# Fitting a nanobody to a pyridoxamine 5'-phosphate oxidase family protein

The site on this target, a pyridoxamine 5'-phosphate oxidase family protein from Aeromicrobium, posed a problem of mixed chemistry. A helix placed small hydrophobic side chains beside acidic ones, while neighbouring strands and loops offered aromatic rings, polar groups and arginines. A binder had to cover the nonpolar patches without burying charges that lacked a partner.

Target sequence: MSQTGPTVLDHDEALALLGAGVVGRIAFVDHDGTLQLVPVNYRELDGDVFWLTAAGGILARSADADQVAFQVDHHDDTFQSGWSILLRGRAEVVHDEGLAATLADRGLRPWAPGERTTLVRLRAAAMTGRRVRLAPA

Starting nanobody: QVQLAETGGGLVQPGGARTLSCAASESISNFILMGWYRQAPGKPRELVAEIWNSGTARYGDSLKGRFTISRDNAANTVNLQMNNLAPEDTALYYCNAERIRGNDLSQYWGQGTQVTVSS

Backbone model:
Amino acid sequence: MSQTGPTVLDHDEALALLGAGVVGRIAFVDHDGTLQLVPVNYRELDGDVFWLTAAGGILARSADADQVAFQVDHHDDTFQSGWSILLRGRAEVVHDEGLAATLADRGLRPWAPGERTTLVRLRAAAMTGRRVRLAPA
Amino acid sequence: QVQLAETGGGLVQPGGARTLSCAASESISNFILMGWYRQAPGKPRELVAEIWNSGTARYGDSLKGRFTISRDNAANTVNLQMNNLAPEDTALYYCNAERIRGNDLSQYWGQGTQVTVSS
């Protein structure tokens, strides 16, 4: 077989890809037992993932869940290549205005100016990453 | 339109050393990952070495620690130092670069430079 199978990424390799992405999805089991899977605009900072949510919305309830998963990926069918990063951990509401300002400078801002939003952090307890690529013919 | 240009190939005697360089048409800081692949006749292209924008490097399993990849920001190149070369290292060596903007991944390849180790 001339094709190389998936490569398991080391921590720093996975972190580099996580830090470069801007849209992923989170998954958690909601209060009523519903499995939620929601796309989010996110930013990585120091190994943690952050997103904004309206108070009381579906994304805010992720902070009540026992475990939250986050996934981001990209694939290029032309080169049959791609990567994916999966995080697992707990989410928490962040009340630190300085941190919120830092993330806003990195592009994590409310949809509407002046909209009140809550910052949520996923404290990653585990991260795995995989990459597949083929060299061009 | 990113262009990658490899230099440093040629004929080398067994046990010899050679440095390959990959120059990019834009700043190498724009790429999350740059690296070197090689392809011998009749074989698939294989990873030789790659280096992330963090400085973390990964090497192909077959290289026995003889090769070192590095970034040279002043020269705007990614370099591959090859030591103790053997005939099995004879191949066409390609530079590769990857860029991510948002979630979009783009890959770029050079045309390759031939390294030939005489038996």
């Amino acid at each position: 077989m001339s094709q190389t199978g998936p490569t398991v990424l080391d921590h720093d390799e996975a972190l580099a890809l996580l830090g470069a992405g801007v849209v992923g999805r989170i998954a958690f089991v909601d209060h009523d037992g519903t499995l939620q899977l929601v796309p989010v605009n996110y930013r990585e900072l120091d190994g943690d993932v952050f997103w904004l949510t309206a108070a009381g919305g579906i994304l805010a309830r992720s902070a009540d869940a026992d475990q939250v998963a986050f996934q981001v990926d990209h694939h290029d069918d032309t080169f049959q290549s791609g990567w994916s990063i999966l995080l697992r951990g707990r989410a928490e509401v962040v009340h630190d205005e300085g941190l919120a300002a830092t993330l806003a400078d990195r592009g994590l801002r409310p949809w509407a100016p002046g909209e009140r939003t809550t910052l949520v952090r996923l404290r990653a307890a585990a991260m795995t990453g995989r990459r597949v690529r083929l060299a061009p013919a | 339109q990113v262009q990658l240009a490899e230099t440093g190939g040629g004929l080398v005697q067994p046990g010899g050393a050679r440095t390959l360089s990959c120059a990019a048409s834009e700043s190498i800081s724009n790429f999350i990952l740059m690296g070197w692949y090689r392809q011998a006749p009749g074989k698939p292209r294989e990873l030789v070495a790659e280096i992330w924008n963090s400085g973390t490097a990964r090497y192909g399993d077959s290289l026995k620690g003889r090769f070192t990849i590095s970034r040279d920001n002043a020269a705007n190149t990614v370099n591959l130092q090859m030591n103790n070369l053997a005939p099995e290292d004879t191949a066409l060596y390609y530079c590769n670069a990857e860029r991510i903007r948002g979630n979009d991944l783009s890959q770029y390849w050079g045309q390759g430079t031939q390294v030939t180790v005489s038996s």

All structures and outcomes described here were computed, and none was measured in an experiment. Residues are numbered sequentially along each chain, not by an antibody scheme. Each candidate was made from, and compared with, the best nanobody so far, called the working design.

## CDR2 at the helix and CDR3 at the strands

The first candidate changed N to P at position 53, and predicted binding was weaker. In CDR2, binder N53 had only grazed target A16, and proline made no lasting contact. Binder L105 gained packing against target D76, so the contacts did not readily explain the decline. The edit was dropped.

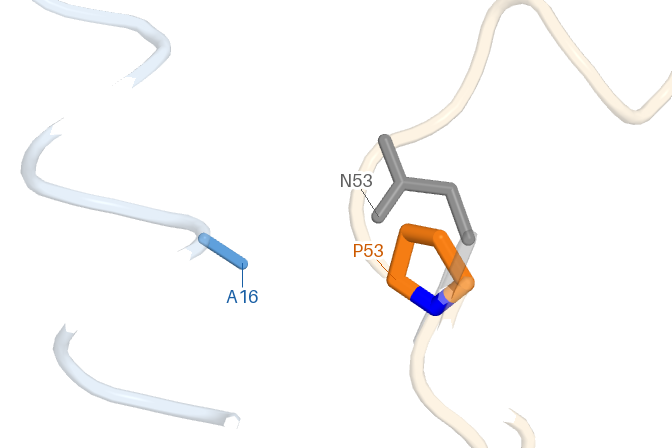
N to P at position 53 near target A16, with the old side chain gray, the new one orange and target residues blue. The close-ups each come from a single predicted structure, whose polar contacts are dashed; only those that persist from model to model count as bonds in the text.

Pairing N to P at position 53 with L to Y at position 105 left predicted affinity about the same. Binder L105 had packed against target H74 and hydrogen-bonded to it through the backbone. Tyrosine lay against target H74 and D76 without that bond, and contacts elsewhere with target L17, V22 and A135 were lost. The tyrosine apparently offset the cost of proline, but neither edit was kept.

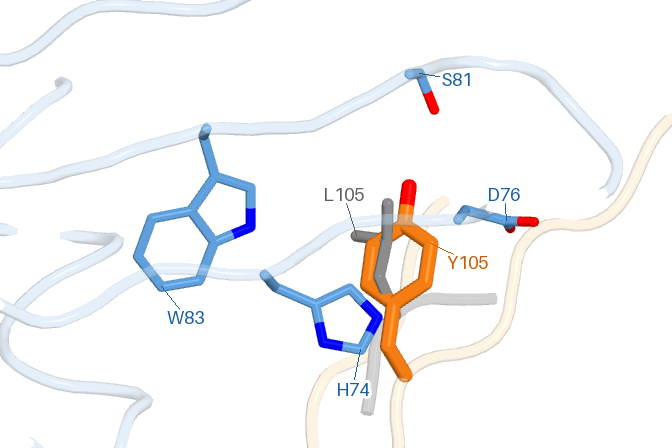
L to Y at position 105 with target H74, D76, S81 and W83.

The next candidate combined I to V at position 32, N to D at position 103 and D to E at position 104. Predicted affinity fell sharply, and no reliable complex emerged. Binder I32 had touched target A16 and L17, binder D104 had rested on target H74, and binder N103 had hydrogen-bonded to the backbone of target V22 and V23. Aspartate lacks asparagine's hydrogen-bond donor, a possible cause, though no edit was isolated. All were discarded.

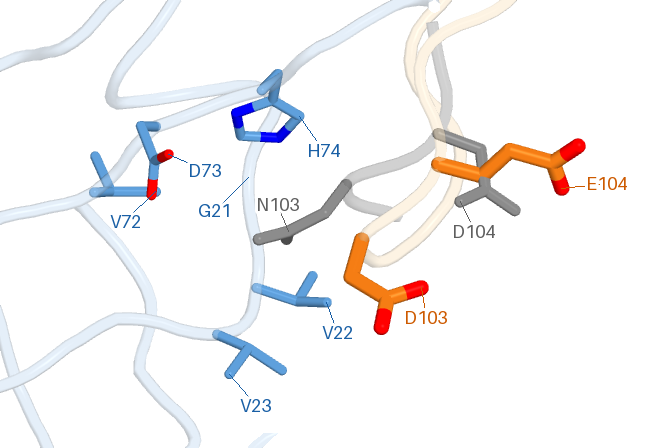
N to D at position 103 and D to E at position 104 near target V22, V23 and H74.

Changing D to G at position 104 alone made predicted binding much weaker. The aspartate had packed against target H74, whereas the glycine variant could not be placed with confidence. Glycine may have made CDR3 too flexible to hold its shape. The starting nanobody remained the working design.

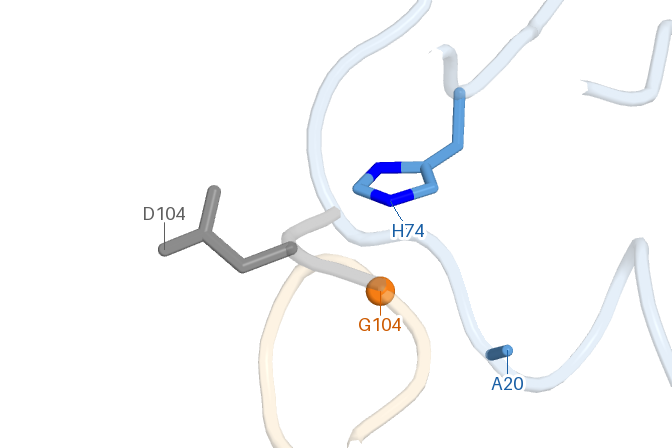
D to G at position 104 with target A20 and H74.

## The helix face and nearby charges

With W to F at position 52 and N to P at position 53, predicted affinity increased. Binder W52 had hydrogen-bonded to target E13 and packed against target E13, A16, L17 and R131. Phenylalanine gave up the bond and settled against target L9, E13 and L17, while proline only skimmed the helix.

Elsewhere, binder I32, L33 and L47 gained packing against target W83, L17 and R133, respectively, and binder E50 no longer sat near the like charge of target E13. Binder I32 lost contact with target A16, and binder Y37 lost its hydrogen bond to target R133. Since proline alone had hurt, the gain pointed to phenylalanine, whose smaller ring perhaps let the surfaces seat better. Both edits were carried forward.

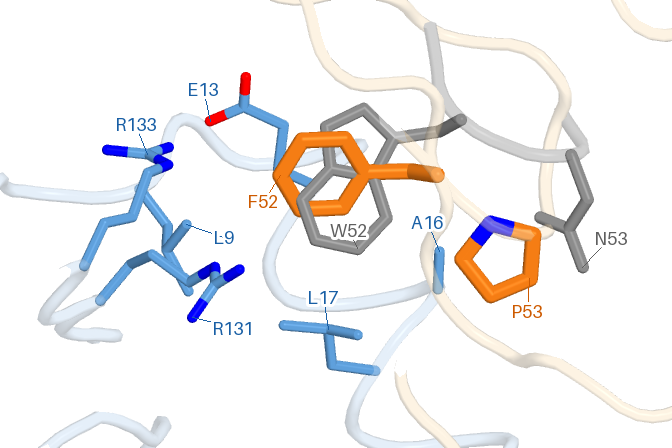
W to F at position 52 and N to P at position 53 with target L9, E13, A16 and L17.

A candidate with R to K at position 58, E to L at position 98 and D to G at position 104 had far weaker predicted binding and no dependable pose. Binder R58 had formed a salt bridge with target E13 and a hydrogen bond to the backbone of target V8. Binder E98 had paired with target R131, and the backbone of binder D104 had bonded to target H74. Disturbing the charge pairs may have mattered, but the glycine had already been damaging alone. The edits were set aside.

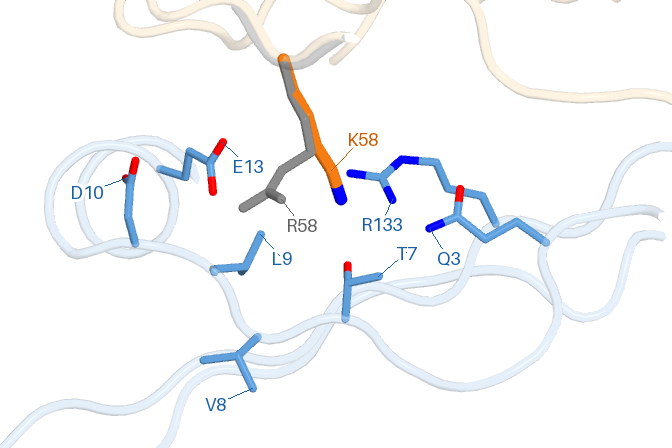
R to K at position 58, laid onto the earlier pose, near target V8, E13 and R133.

## CDR3 along the strands

The edit Q to T at position 107 strengthened predicted binding. Threonine preserved glutamine's backbone hydrogen bond to target D76, its packing against target F79 and its hydrogen bond to target S81, and it added a side-chain bond to target D76. A hydroxyl held close to the backbone seemed to suit these polar groups. T107 joined the working design.

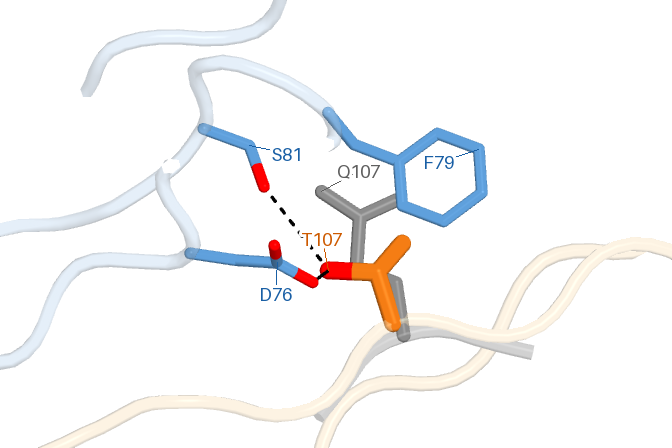
Q to T at position 107 with target D76, F79 and S81.

When L to Y at position 105 was tried alone, predicted affinity decreased greatly. Binder L105 had by now lain against target H74, H75 and D76, with a backbone-to-backbone hydrogen bond to H75. The tyrosine variant gave no trustworthy pose and was dropped. Because tyrosine had been tolerated earlier, room for its ring probably depended on the surrounding binder residues.

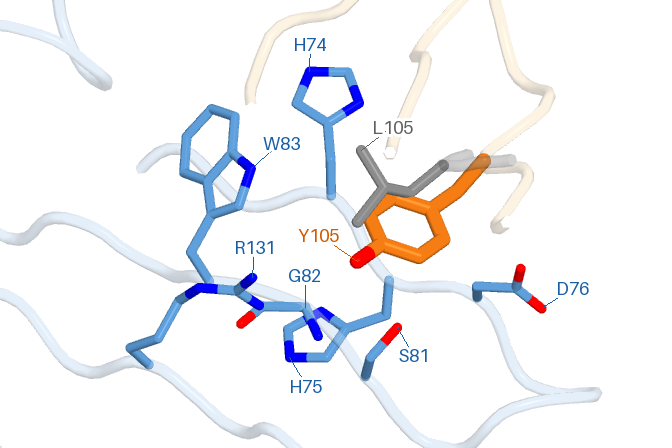
L to Y at position 105, laid onto the earlier pose, near target H74, H75, D76 and W83.

Combining D to R at position 104 with L to Y at position 105 also gave much weaker predicted binding. Both original residues had contacted target H74, but the new complex was too uncertain to interpret. Reversing the neighbouring charge did not rescue the tyrosine, and neither edit was retained.

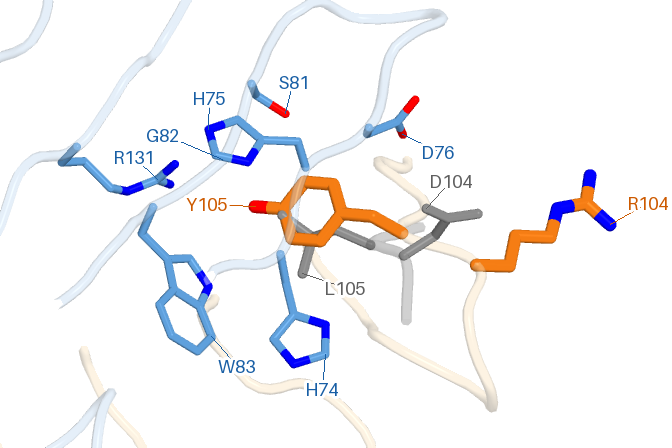
D to R at position 104 and L to Y at position 105, laid onto the earlier pose, near target H74, H75 and D76.

After L to S at position 105, predicted affinity decreased. Serine hardly reached target H74, H75 and D76, which leucine had covered. Binder I100 also lost its packing against target A20, and binder T107 its bond to target S81. The position appeared to need bulk, and leucine stayed.

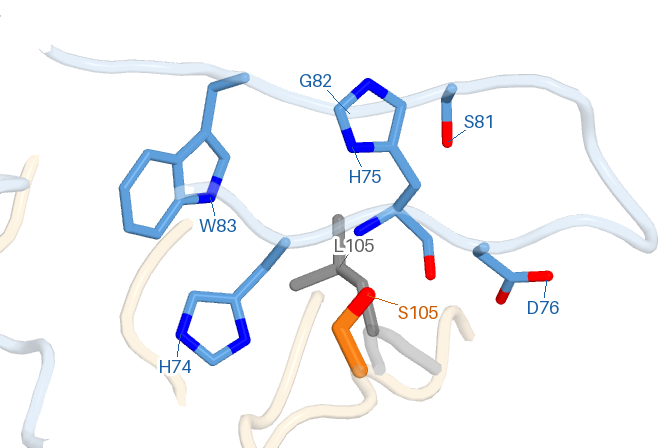
L to S at position 105 with target H74, H75, D76 and S81.

## The loops spanning helix and strands

Changing S to T at position 54 left predicted binding essentially unchanged. Serine had brushed target D12 and A16. Threonine, with its extra methyl group, packed against target A16, as binder F52 now did too. The added contact brought no clear benefit, and the edit was not adopted.

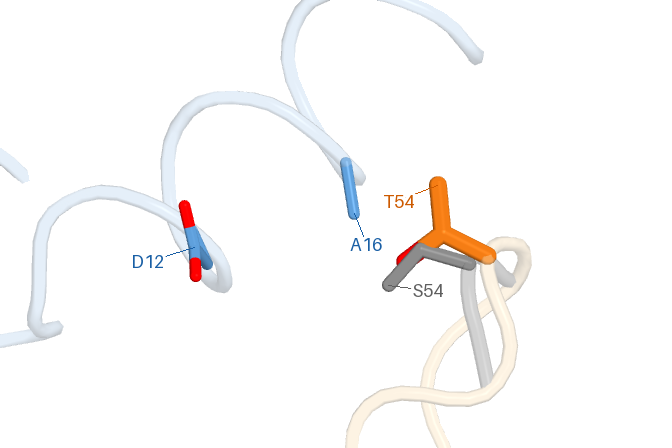
S to T at position 54 beside target D12 and A16.

Together, F to L at position 31, I to T at position 32 and L to Y at position 105 lowered predicted affinity steeply. Binder F31 had made no persistent target contact, binder I32 had leaned on target W83, and binder L105 had covered target H74 to D76. Without a reliable new pose the cause remained unclear, although tyrosine alone had produced a similar result. The working design was unchanged.

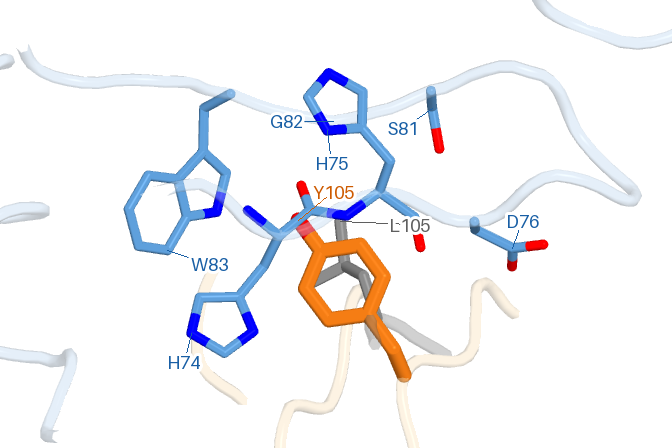
L to Y at position 105, laid onto the earlier pose, near target H74, D76, G82 and W83.

For D to S at position 104, predicted affinity held roughly steady. The aspartate's backbone hydrogen bond to target H74 gave way to a bond from serine to the backbone of target H75. The negative charge therefore seemed dispensable, consistent with glycine having hurt through flexibility. Binder D104 was kept.

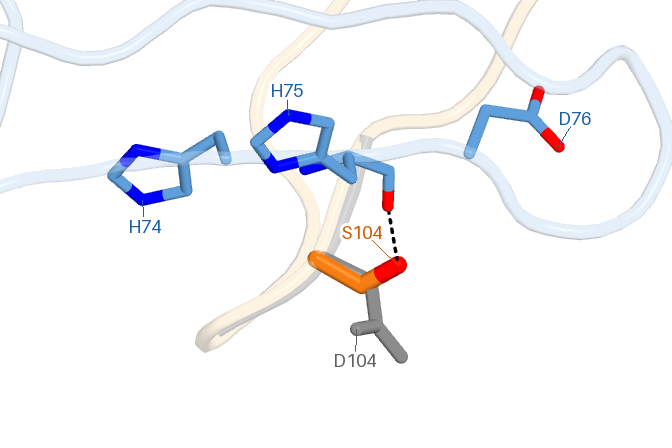
D to S at position 104 with target H74, H75 and D76.

Another candidate joined I to T at position 32, S to T at position 54 and L to Y at position 105, and predicted binding was stronger. Binder T32 only grazed target W83, where isoleucine had packed, and binder I100 lost its packing against target A20 and W83. Binder Y105 lacked leucine's backbone bond but still covered target H74 to D76, extended to target G82 and W83, and hydrogen-bonded to W83. Binder T54 and F52 both gained packing against target A16.

The smaller residue at position 32 may have made room for the ring. That could not be the whole explanation, because the same pair had fared poorly alongside binder L31 and S54. The gain belonged to the combination, and all three edits were carried forward.

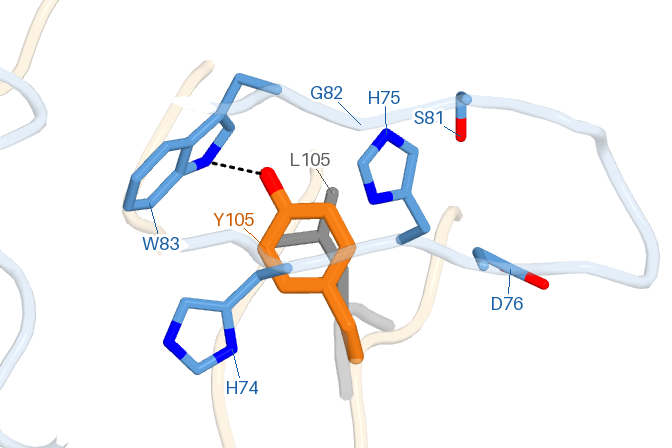
L to Y at position 105 with target H74, H75, D76, G82 and W83.

## CDR2 and the flanks of CDR3

The edits F to W at position 52, P to D at position 53 and E to Y at position 98 weakened predicted binding greatly and left no credible pose. Binder F52 had covered target L9, E13, A16 and L17, binder P53 had rested on target A16, and binder E98 had paired with target R131. A larger ring, an acid near the acidic helix and a lost salt bridge were all plausible causes. None of the edits was kept.

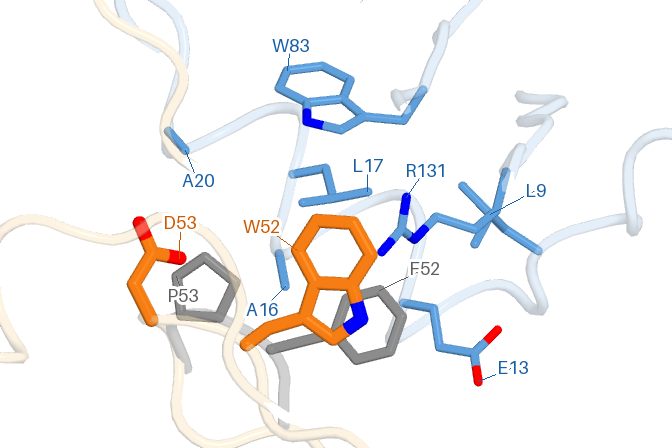
F to W at position 52 and P to D at position 53, laid onto the earlier pose, near target L9, E13, A16 and L17.

With P to D at position 53 and T to E at position 107, predicted affinity dropped sharply, and the complex could not be modelled reliably. Proline had packed against target A16, and threonine had bonded to target D76 and S81. The new carboxylates might have been repelled by target E13 and D76, respectively, but their effects were not separated. Both were discarded.

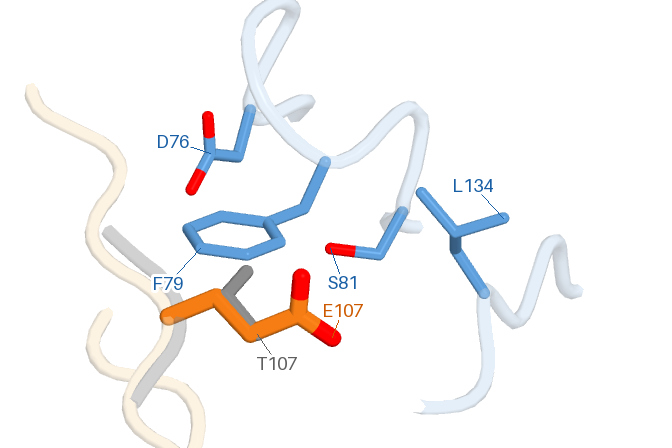
T to E at position 107, laid onto the earlier pose, near target D76, F79 and S81.

## The whole interface

The best design overall carried I to T at position 32, W to F at position 52, N to P at position 53, S to T at position 54, L to Y at position 105 and Q to T at position 107. Its predicted binding was far stronger than the starting nanobody's, and its interface was modelled with confidence.

Final sequence: QVQLAETGGGLVQPGGARTLSCAASESISNFTLMGWYRQAPGKPRELVAEIFPTGTARYGDSLKGRFTISRDNAANTVNLQMNNLAPEDTALYYCNAERIRGNDYSTYWGQGTQVTVSS

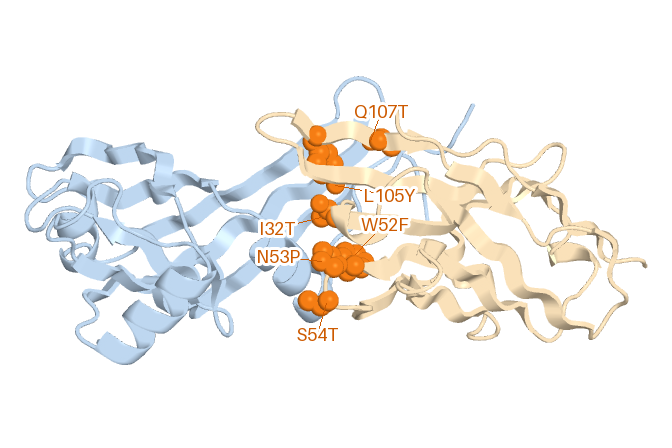
The final complex, with the target pale blue, the binder pale orange and side chains that differ from the start as orange spheres.

At the helix, the predictions favored compact packing: phenylalanine at binder position 52 against target L9, E13, A16 and L17, accompanied by binder P53 and T54 over target A16. Along the strands, they favored a short hydroxyl side chain at position 107, bonding to target D76 and S81, and a bulky one at position 105. Tyrosine there reached target W83 alongside binder T32 and T54, but depended heavily on its neighbours. Complementary charges completed the modelled interface, although none was tested alone: binder E50 paired with target R131 and R133, binder E98 with target R131, and binder R58 with target E13.

The predictions argued against glycine at position 104, serine at position 105, and proline at position 53 as a lone edit beside tryptophan. With less certainty, because the edits came in groups, they also disfavored acids at positions 53, 103 and 107 and removal of the acid at position 98.